Client: What is the target, and where does the binder sit?

Consultant: It is a DUF1540 domain-containing protein from Flavobacterium. The site spans helix, strand and loop, mixing hydrophobic side chains with charged residues and exposed backbone.

Client: Here is the target sequence: MKKCPNNDSKNSNEVIGYYNKDGILIYLDSSSKSNLSRNNARLSATCETKECTNWTGKECSIPSKILNNIKNTIIYNSENCIIRDKCRWYYQEGIKICKVCPVIK

And here is the starting design, an 88-residue minibinder: DPGEYKRMFKYLDKIVDRKYRGSPDYPLLKRVVKEFKGLFEEYLRQGYTAVEIVNILLEEVEKIADKIPPSFVRILSTNLKKLAVANL

Predicted starting complex, target first:
Amino acid sequence: MKKCPNNDSKNSNEVIGYYNKDGILIYLDSSSKSNLSRNNARLSATCETKECTNWTGKECSIPSKILNNIKNTIIYNSENCIIRDKCRWYYQEGIKICKVCPVIK
Amino acid sequence: DPGEYKRMFKYLDKIVDRKYRGSPDYPLLKRVVKEFKGLFEEYLRQGYTAVEIVNILLEEVEKIADKIPPSFVRILSTNLKKLAVANL
């Protein structure tokens, strides 16, 4: 099952990282324990596919919509994201969506 | 919402004061924030949408990226993109 990098569902949320005072996402180390604070967290949960309002019938509409409308400049050095290998957005668009992912809420 | 971009530029100005006050780049960064706000307002008067203006300003960031701290390139680009996402 793929993971959504922007999903705060109540059940099995993973923390990708925390936003600092400048609004920059600071990614968790892959060895971090899941001692979760909800404050300023970027949360992930299972991609719901057809149950999600953003599902087109065959893919998530979000990553392509963003990339088609916003100039994709380098904002982030491709930090380690703990869900990358199972990420819906990464699966669809590769690393280029990760460069803007933290601003998509 | 006309307050939205104003809050963003005010936030950027506060970041410059907080993080860069002791840096030799401080006067330049204060000027960059002021000039980008002015450009935003000028393009609004010309009828451009917020998303269009952000894309123009992101090109301007690329032109000056080698003259300002990389940490501020990231902060400025992040906040501009956030504004565009909010207006899609």
């Amino acid at each position: 099952m793929k993971k959504c990098p922007n999903n705060d569902s109540k059940n099995s949320n993973e923390v990708i990282g925390y936003y600092n005072k400048d609004g920059i996402l600071i990614y968790l180390d892959s060895s971090s324990k899941s001692n979760l604070s909800r404050n300023n967290a970027r949360l992930s949960a299972t991609c719901e596919t057809k149950e999600c309002t953003n599902w087109t019938g065959k893919e998530c509409s979000i990553p392509s919509k963003i990339l088609n409308n916003i100039k994709n400049t380098i904002i982030y050095n491709s930090e380690n994201c703990i869900i990358r290998d199972k990420c819906r957005w990464y699966y669809q668009e590769g690393i280029k969506i990760c460069k803007v992912c933290p601003v998509i809420k | 919402d006309p307050g939205e971009y104003k809050r963003m530029f005010k936030y950027l100005d506060k970041i410059v004061d907080r993080k860069y006050r002791g840096s030799p780049d401080y006067p330049l960064l204060k000027r960059v924030v002021k000039e980008f706000k002015g450009l935003f307002e000028e393009y609004l008067r010309q009828g451009y949408t917020a998303v269009e203006i952000v894309n123009i300003l992101l090109e301007e960031v690329e032109k000056i990226a080698d003259k300002i701290p990389p940490s501020f390139v990231r902060i400025l680009s992040t906040n501009l993109k956030k504004l565009a996402v909010a207006n899609l």

Consultant: Every structure and change in binding we discuss is computed, not measured.

Client: Is the binder's I15A variant an improvement over the start?

Consultant: No, it's predicted to be a large step backward. Ile15, in binder helix 1, rests against target Asp22, and with alanine no reliable complex emerges. The methyl group is probably too short to support that target loop.

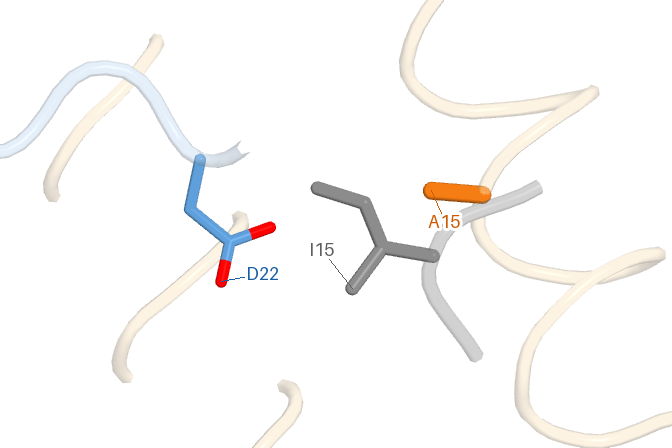
I15A beside target Asp22, with the old side chain gray, the new one orange and target residues blue. Dashes in these pictures mark polar contacts in a single prediction; the description keeps to bonds found in a majority of the models.

Client: Is K19R/K81E/A84R/V85F a stronger binder?

Consultant: No, it's expected to be far weaker, with no dependable placement. Originally, binder Lys19 pairs with target Asp22, Lys81 hydrogen-bonds to target Thr73, and Ala84 and Val85 cover target Ile70. Added charge and bulk may suit that hydrophobic patch poorly, but no single replacement can be blamed.

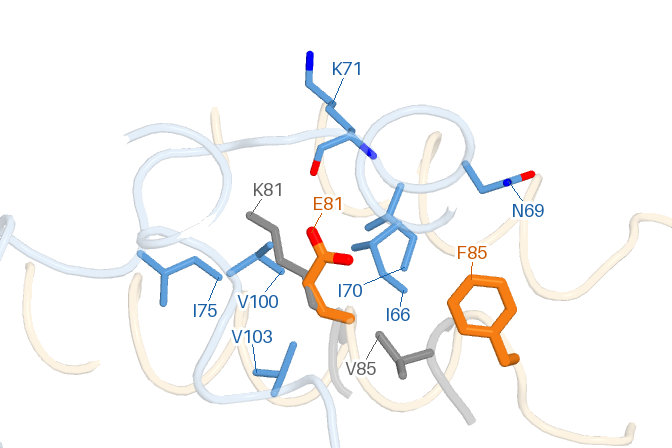
K81E and V85F laid onto the earlier pose, near target Ile66, Ile70 and Ile75.

Client: Is complex formation favoured or disfavoured by I75K?

Consultant: Strongly disfavoured, in the prediction. The binder's Ile75, in helix 4, lies against target Asp22 and Ile24, while the lysine variant finds no convincing fit. Burying a charge beside isoleucine may cost more than the nearby aspartate repays.

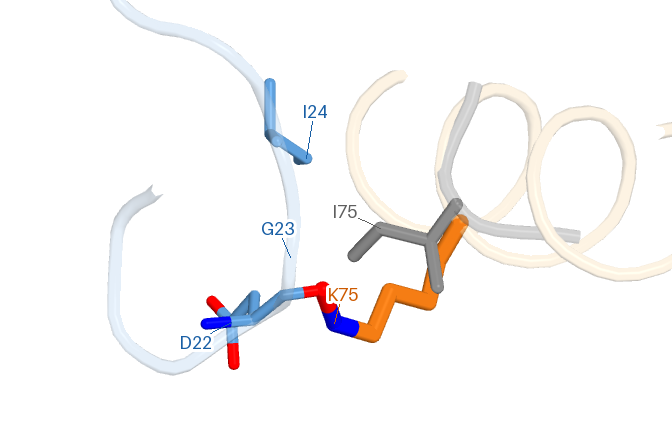
I75K beside target Asp22, Gly23 and Ile24.

Client: Does P24K improve on the starting design?

Consultant: No, it's predicted to be on par. Neither proline nor lysine at this binder loop position keeps in contact with the target.

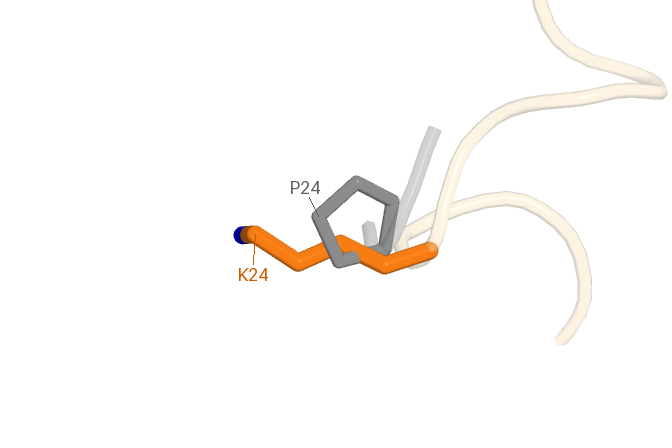
P24K, with no target residue close enough to draw.

Client: Does Y11N/I15E/K19R/T78L bind more strongly?

Consultant: No, its modelled binding is far weaker. Binder Asn11 loses the tyrosine's hydrogen bonds to the backbone of target Lys21, Asp22 and Gly23. Binder Arg19 keeps the salt bridge to Asp22, but Glu15 puts a like charge beside it. Binder Leu78 touches target Val103 but loses Ile24. Repulsion plausibly contributes, though the effects cannot be separated.

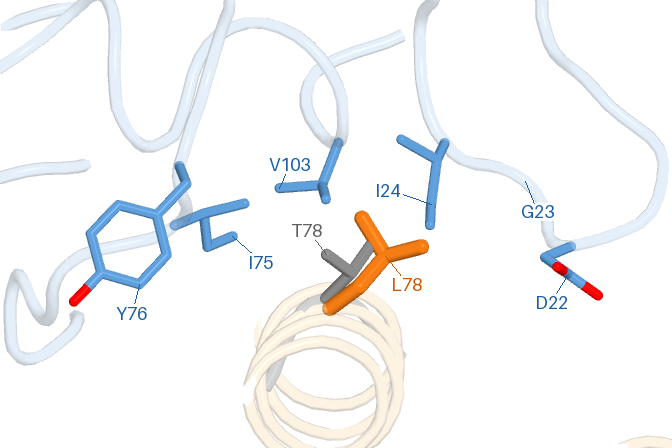
T78L near target Ile24, Tyr76 and Val103.

Client: Does K19R/I75F/S77E/L88Y favour the complex?

Consultant: No, it's computed to disfavour it heavily, leaving the new contacts uncertain. Aromatic rings replace binder Ile75, against target Ile24, and binder Leu88, against target Asn69 and Ile70. Crowding is possible, but the other replacements could also matter.

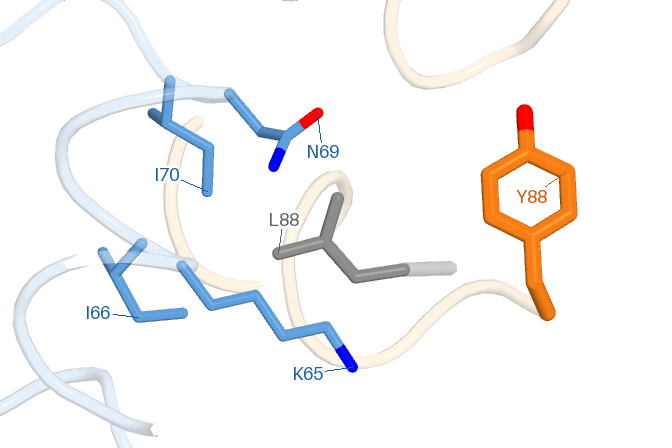
L88Y laid onto the earlier pose, near target Lys65, Ile66, Asn69 and Ile70.

Client: Is L88E alone an improvement?

Consultant: No, the prediction is a large step backward, with no settled binding arrangement. The binder's terminal leucine covers target Asn69 and Ile70, and a carboxylate is probably a poor substitute for that nonpolar cover.

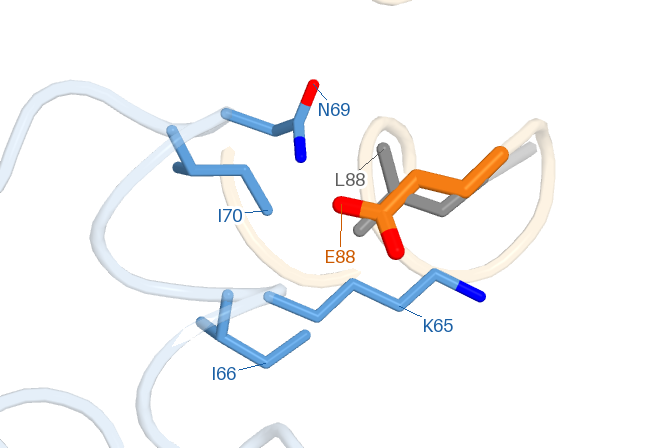
L88E laid onto the earlier pose, near target Lys65, Ile66, Asn69 and Ile70.

Client: Is E62Y a stronger binder?

Consultant: No, it's predicted to be much weaker. Glu62, in binder helix 3, forms a salt bridge with target Lys71 and touches Thr73. The tyrosine variant cannot be placed reliably, perhaps because of the ring's bulk, the lost charge or both.

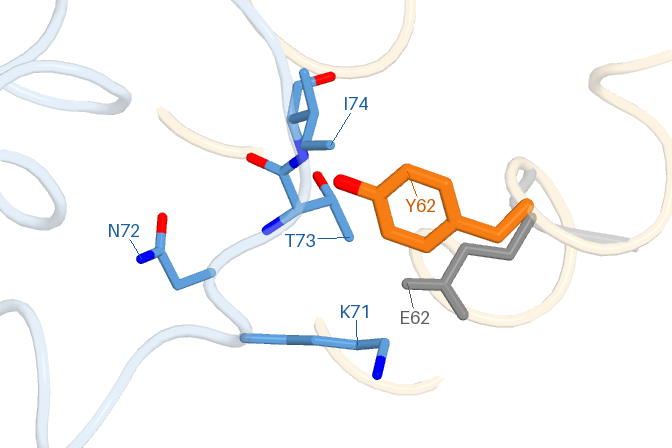
E62Y laid onto the earlier pose, near target Lys71, Asn72 and Thr73.

Client: Is complex formation favoured by K82Y?

Consultant: No, it's expected to be strongly disfavoured, and no clear complex results. Lys82, in binder helix 4, only grazes target Val103, so its contacts don't explain so large a loss.

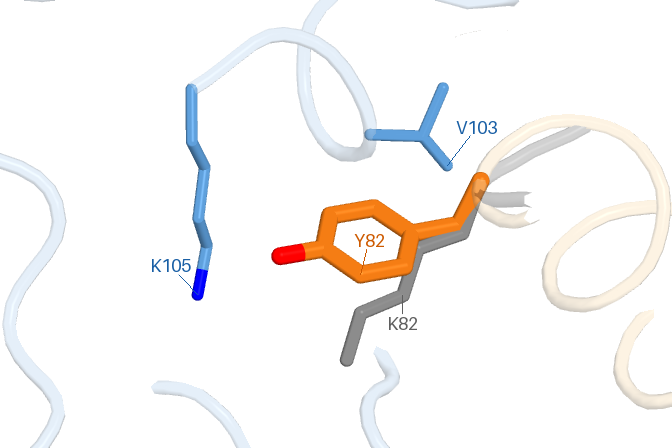
K82Y laid onto the earlier pose, near target Val103 and Lys105.

Client: Is K81L an improvement over the start?

Consultant: Yes, a predicted improvement, and it becomes the best design so far. In binder helix 4, lysine's hydrogen bonds to target Thr73 give way to leucine nestling among target Ile70, Thr73 and Val103. This largely nonpolar patch seems to prefer hydrocarbon to charge. Binder Arg74 also gains a salt bridge with target Glu79.

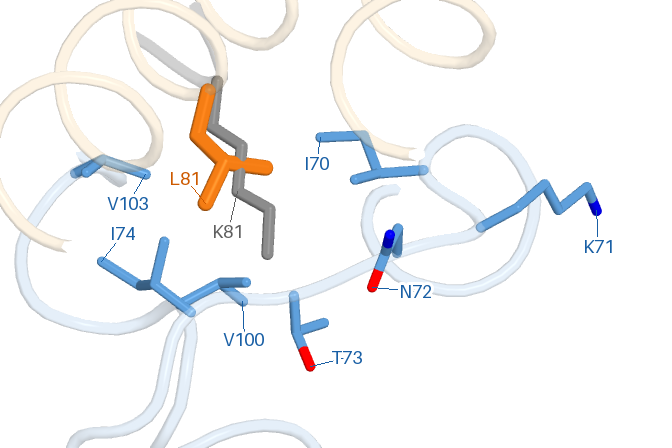
K81L among target Ile70, Thr73 and Val103.

Client: With Leu81 kept, does E62N bind more strongly?

Consultant: No, it's modelled to bind about as well. In this design binder Glu62 leans on target Asn72 without a salt bridge, and asparagine just brushes that residue. The charge looks dispensable here, hinting that tyrosine's earlier trouble involves bulk, although the backgrounds differ.

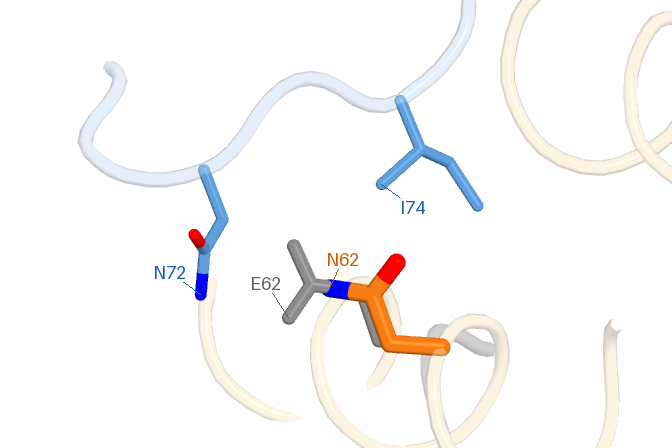
E62N near target Asn72 and Ile74.

Client: Is the complex favoured or disfavoured by N79H?

Consultant: Favoured, by prediction, so His79 joins Leu81 in the best design so far. Asn79, in binder helix 4, scarcely reaches target Asp22, whereas histidine hydrogen-bonds to its backbone. The extra reach may account for the gain, even though binder Tyr11 loses its own bond to that residue.

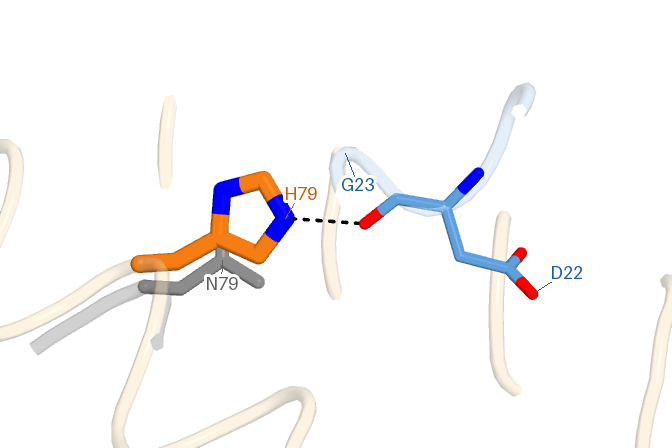
N79H beside target Asp22 and Gly23.

Client: Does H79K improve on that?

Consultant: No, it's a predicted step backward, so histidine stays. Lysine still bonds to the backbone of target Asp22, while binder Leu81 loses target Thr73 and binder Leu58 gains target Asn72. These shifts don't clearly explain the result; a flexible lysine may cost more to hold still.

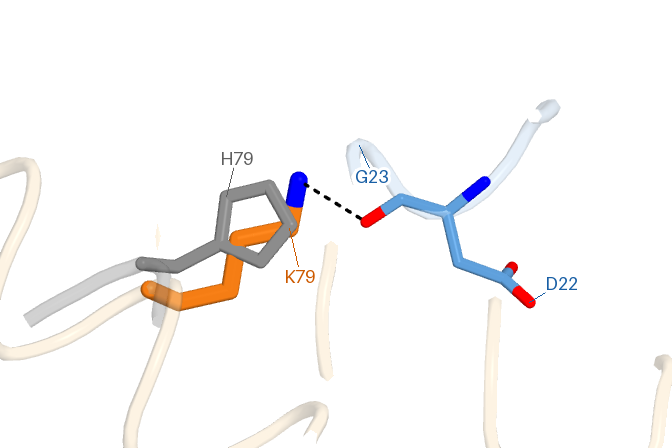
H79K beside target Asp22 and Gly23.

Client: Is L81D a stronger binder?

Consultant: No, it's computed to be far weaker. Binder Leu81 touches target Ile70, Thr73, Ile75 and Val103, and aspartate keeps only Val103. Binder Arg74 also loses its hydrogen bond to the target's Ile75 backbone. A short, charged side chain probably fills this patch poorly and resists giving up its water.

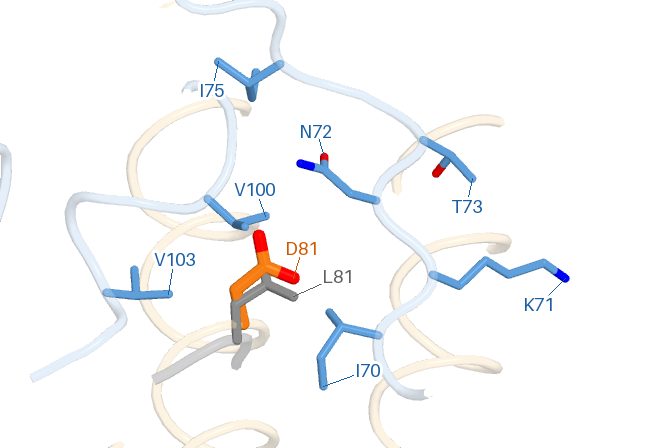
L81D among target Ile70, Thr73, Ile75 and Val103.

Client: Does E4Q/T78H/K82V/V85A favour complex formation?

Consultant: Yes, it's predicted to, and the whole set enters the best design so far. Binder Thr78 touches only target Ile24 at this stage. His78 lies against target Gly23, Ile24, Tyr76 and Val103, hydrogen-bonding to Tyr76 and the Gly23 backbone. Binder Val82 keeps the contact with target Val103, Ala85 keeps target Ile104 but loses Ile66, and binder Gln4 makes no lasting contact. Histidine's ability to both pack and bond is an appealing explanation, but no variant isolates it.

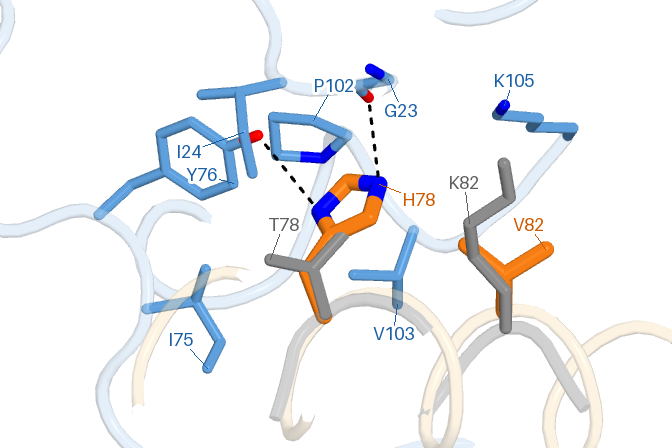
T78H and K82V near target Gly23, Ile24, Tyr76 and Val103.

Client: Is S77L an improvement over the best design so far?

Consultant: No, its expected binding is on par, so serine stays. In binder helix 4, leucine settles against target Thr73 and Ile75, which serine only skims. However, binder Leu81 loses its packing with target Ile70, as does Glu62 with target Lys71, perhaps cancelling the gain.

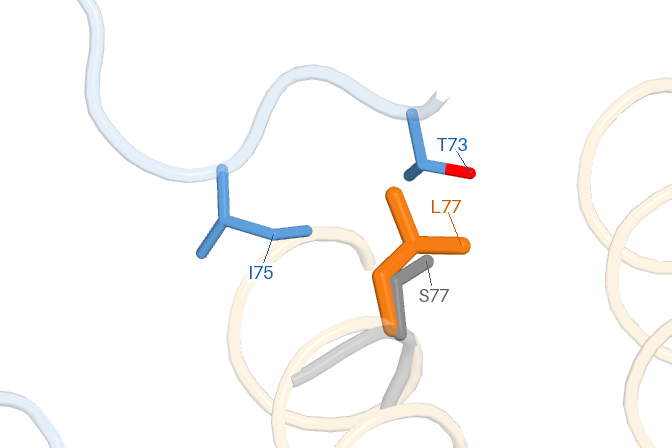
S77L beside target Thr73 and Ile75.

Client: Does Y11I bind more strongly?

Consultant: No, it's predicted to bind about as well, and tyrosine stays. Binder Tyr11 bonds to the backbone of target Lys21 and Gly23 and touches Asp22, while isoleucine makes no consistent contact. The contacts don't explain this tolerance, though binder His78 and His79 may now hold that stretch well enough.

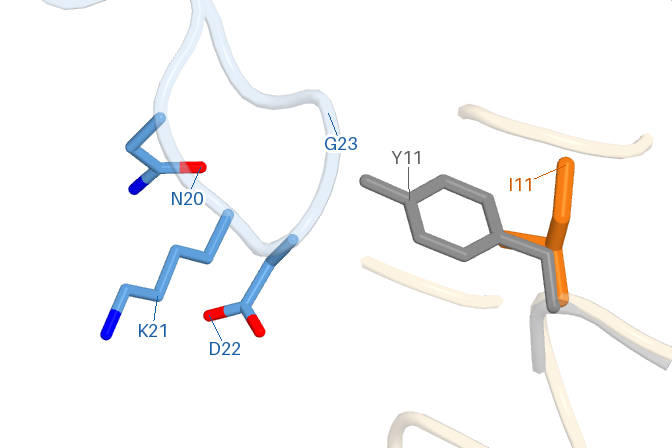
Y11I near target Lys21, Asp22 and Gly23.

Client: Is the complex favoured or disfavoured by I75T?

Consultant: Neither; predicted formation is about the same, and isoleucine stays. Binder Ile75 rests on target Asp22 and Ile24, which threonine hardly reaches. Close packing here seems optional in this design, so lysine's earlier penalty may reflect its charge or length.

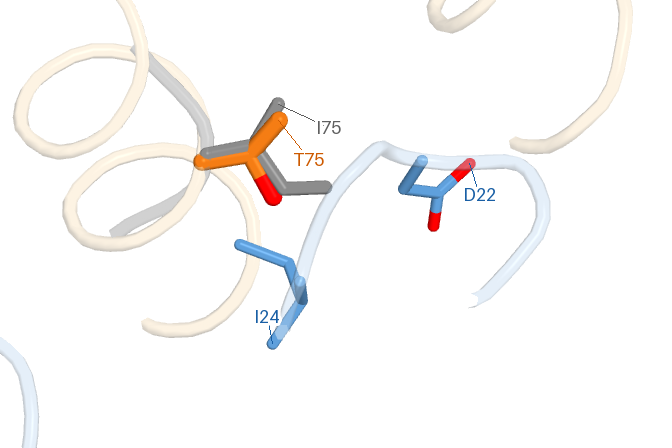
I75T beside target Asp22 and Ile24.

Client: Which design comes out best overall?

Consultant: The one carrying E4Q/T78H/N79H/K81L/K82V/V85A. It is predicted to bind far better than the start, with a confidently modelled interface. Its sequence is: DPGQYKRMFKYLDKIVDRKYRGSPDYPLLKRVVKEFKGLFEEYLRQGYTAVEIVNILLEEVEKIADKIPPSFVRILSHHLLVLAAANL

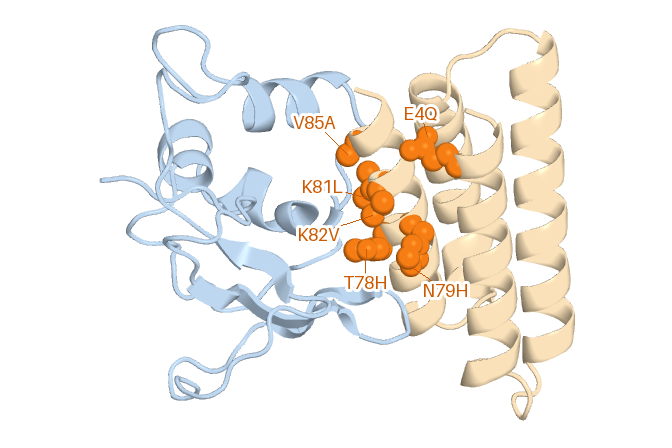
The whole final complex, with the target pale blue, the binder pale orange and side chains that differ from the start as orange spheres.

Client: So what does this target want from a binder?

Consultant: The predictions favour an interface centred on binder helix 4. Position 81 suits leucine, against target Ile70, Thr73, Ile75 and Val103. Position 79 does better with histidine than asparagine or lysine, bonding to the target's Asp22 backbone. Binder His78, reaching target Gly23 and Tyr76, is favoured as part of a set that includes Val82 and Ala85.

Around that centre, they favour keeping hydrophobic binder Ile15 and Leu88. Binder Arg18 and Lys19 pair with target Asp22, and binder Arg74 with target Glu79, though none is tested alone. Binder positions 11, 62 and 75 tolerate isoleucine, asparagine and threonine respectively in the improved designs, so a visible contact is not always a necessary one.

The predictions argue against charge at binder position 81, lysine at 75, glutamate at 88, alanine at 15, and tyrosine at 62 or 82.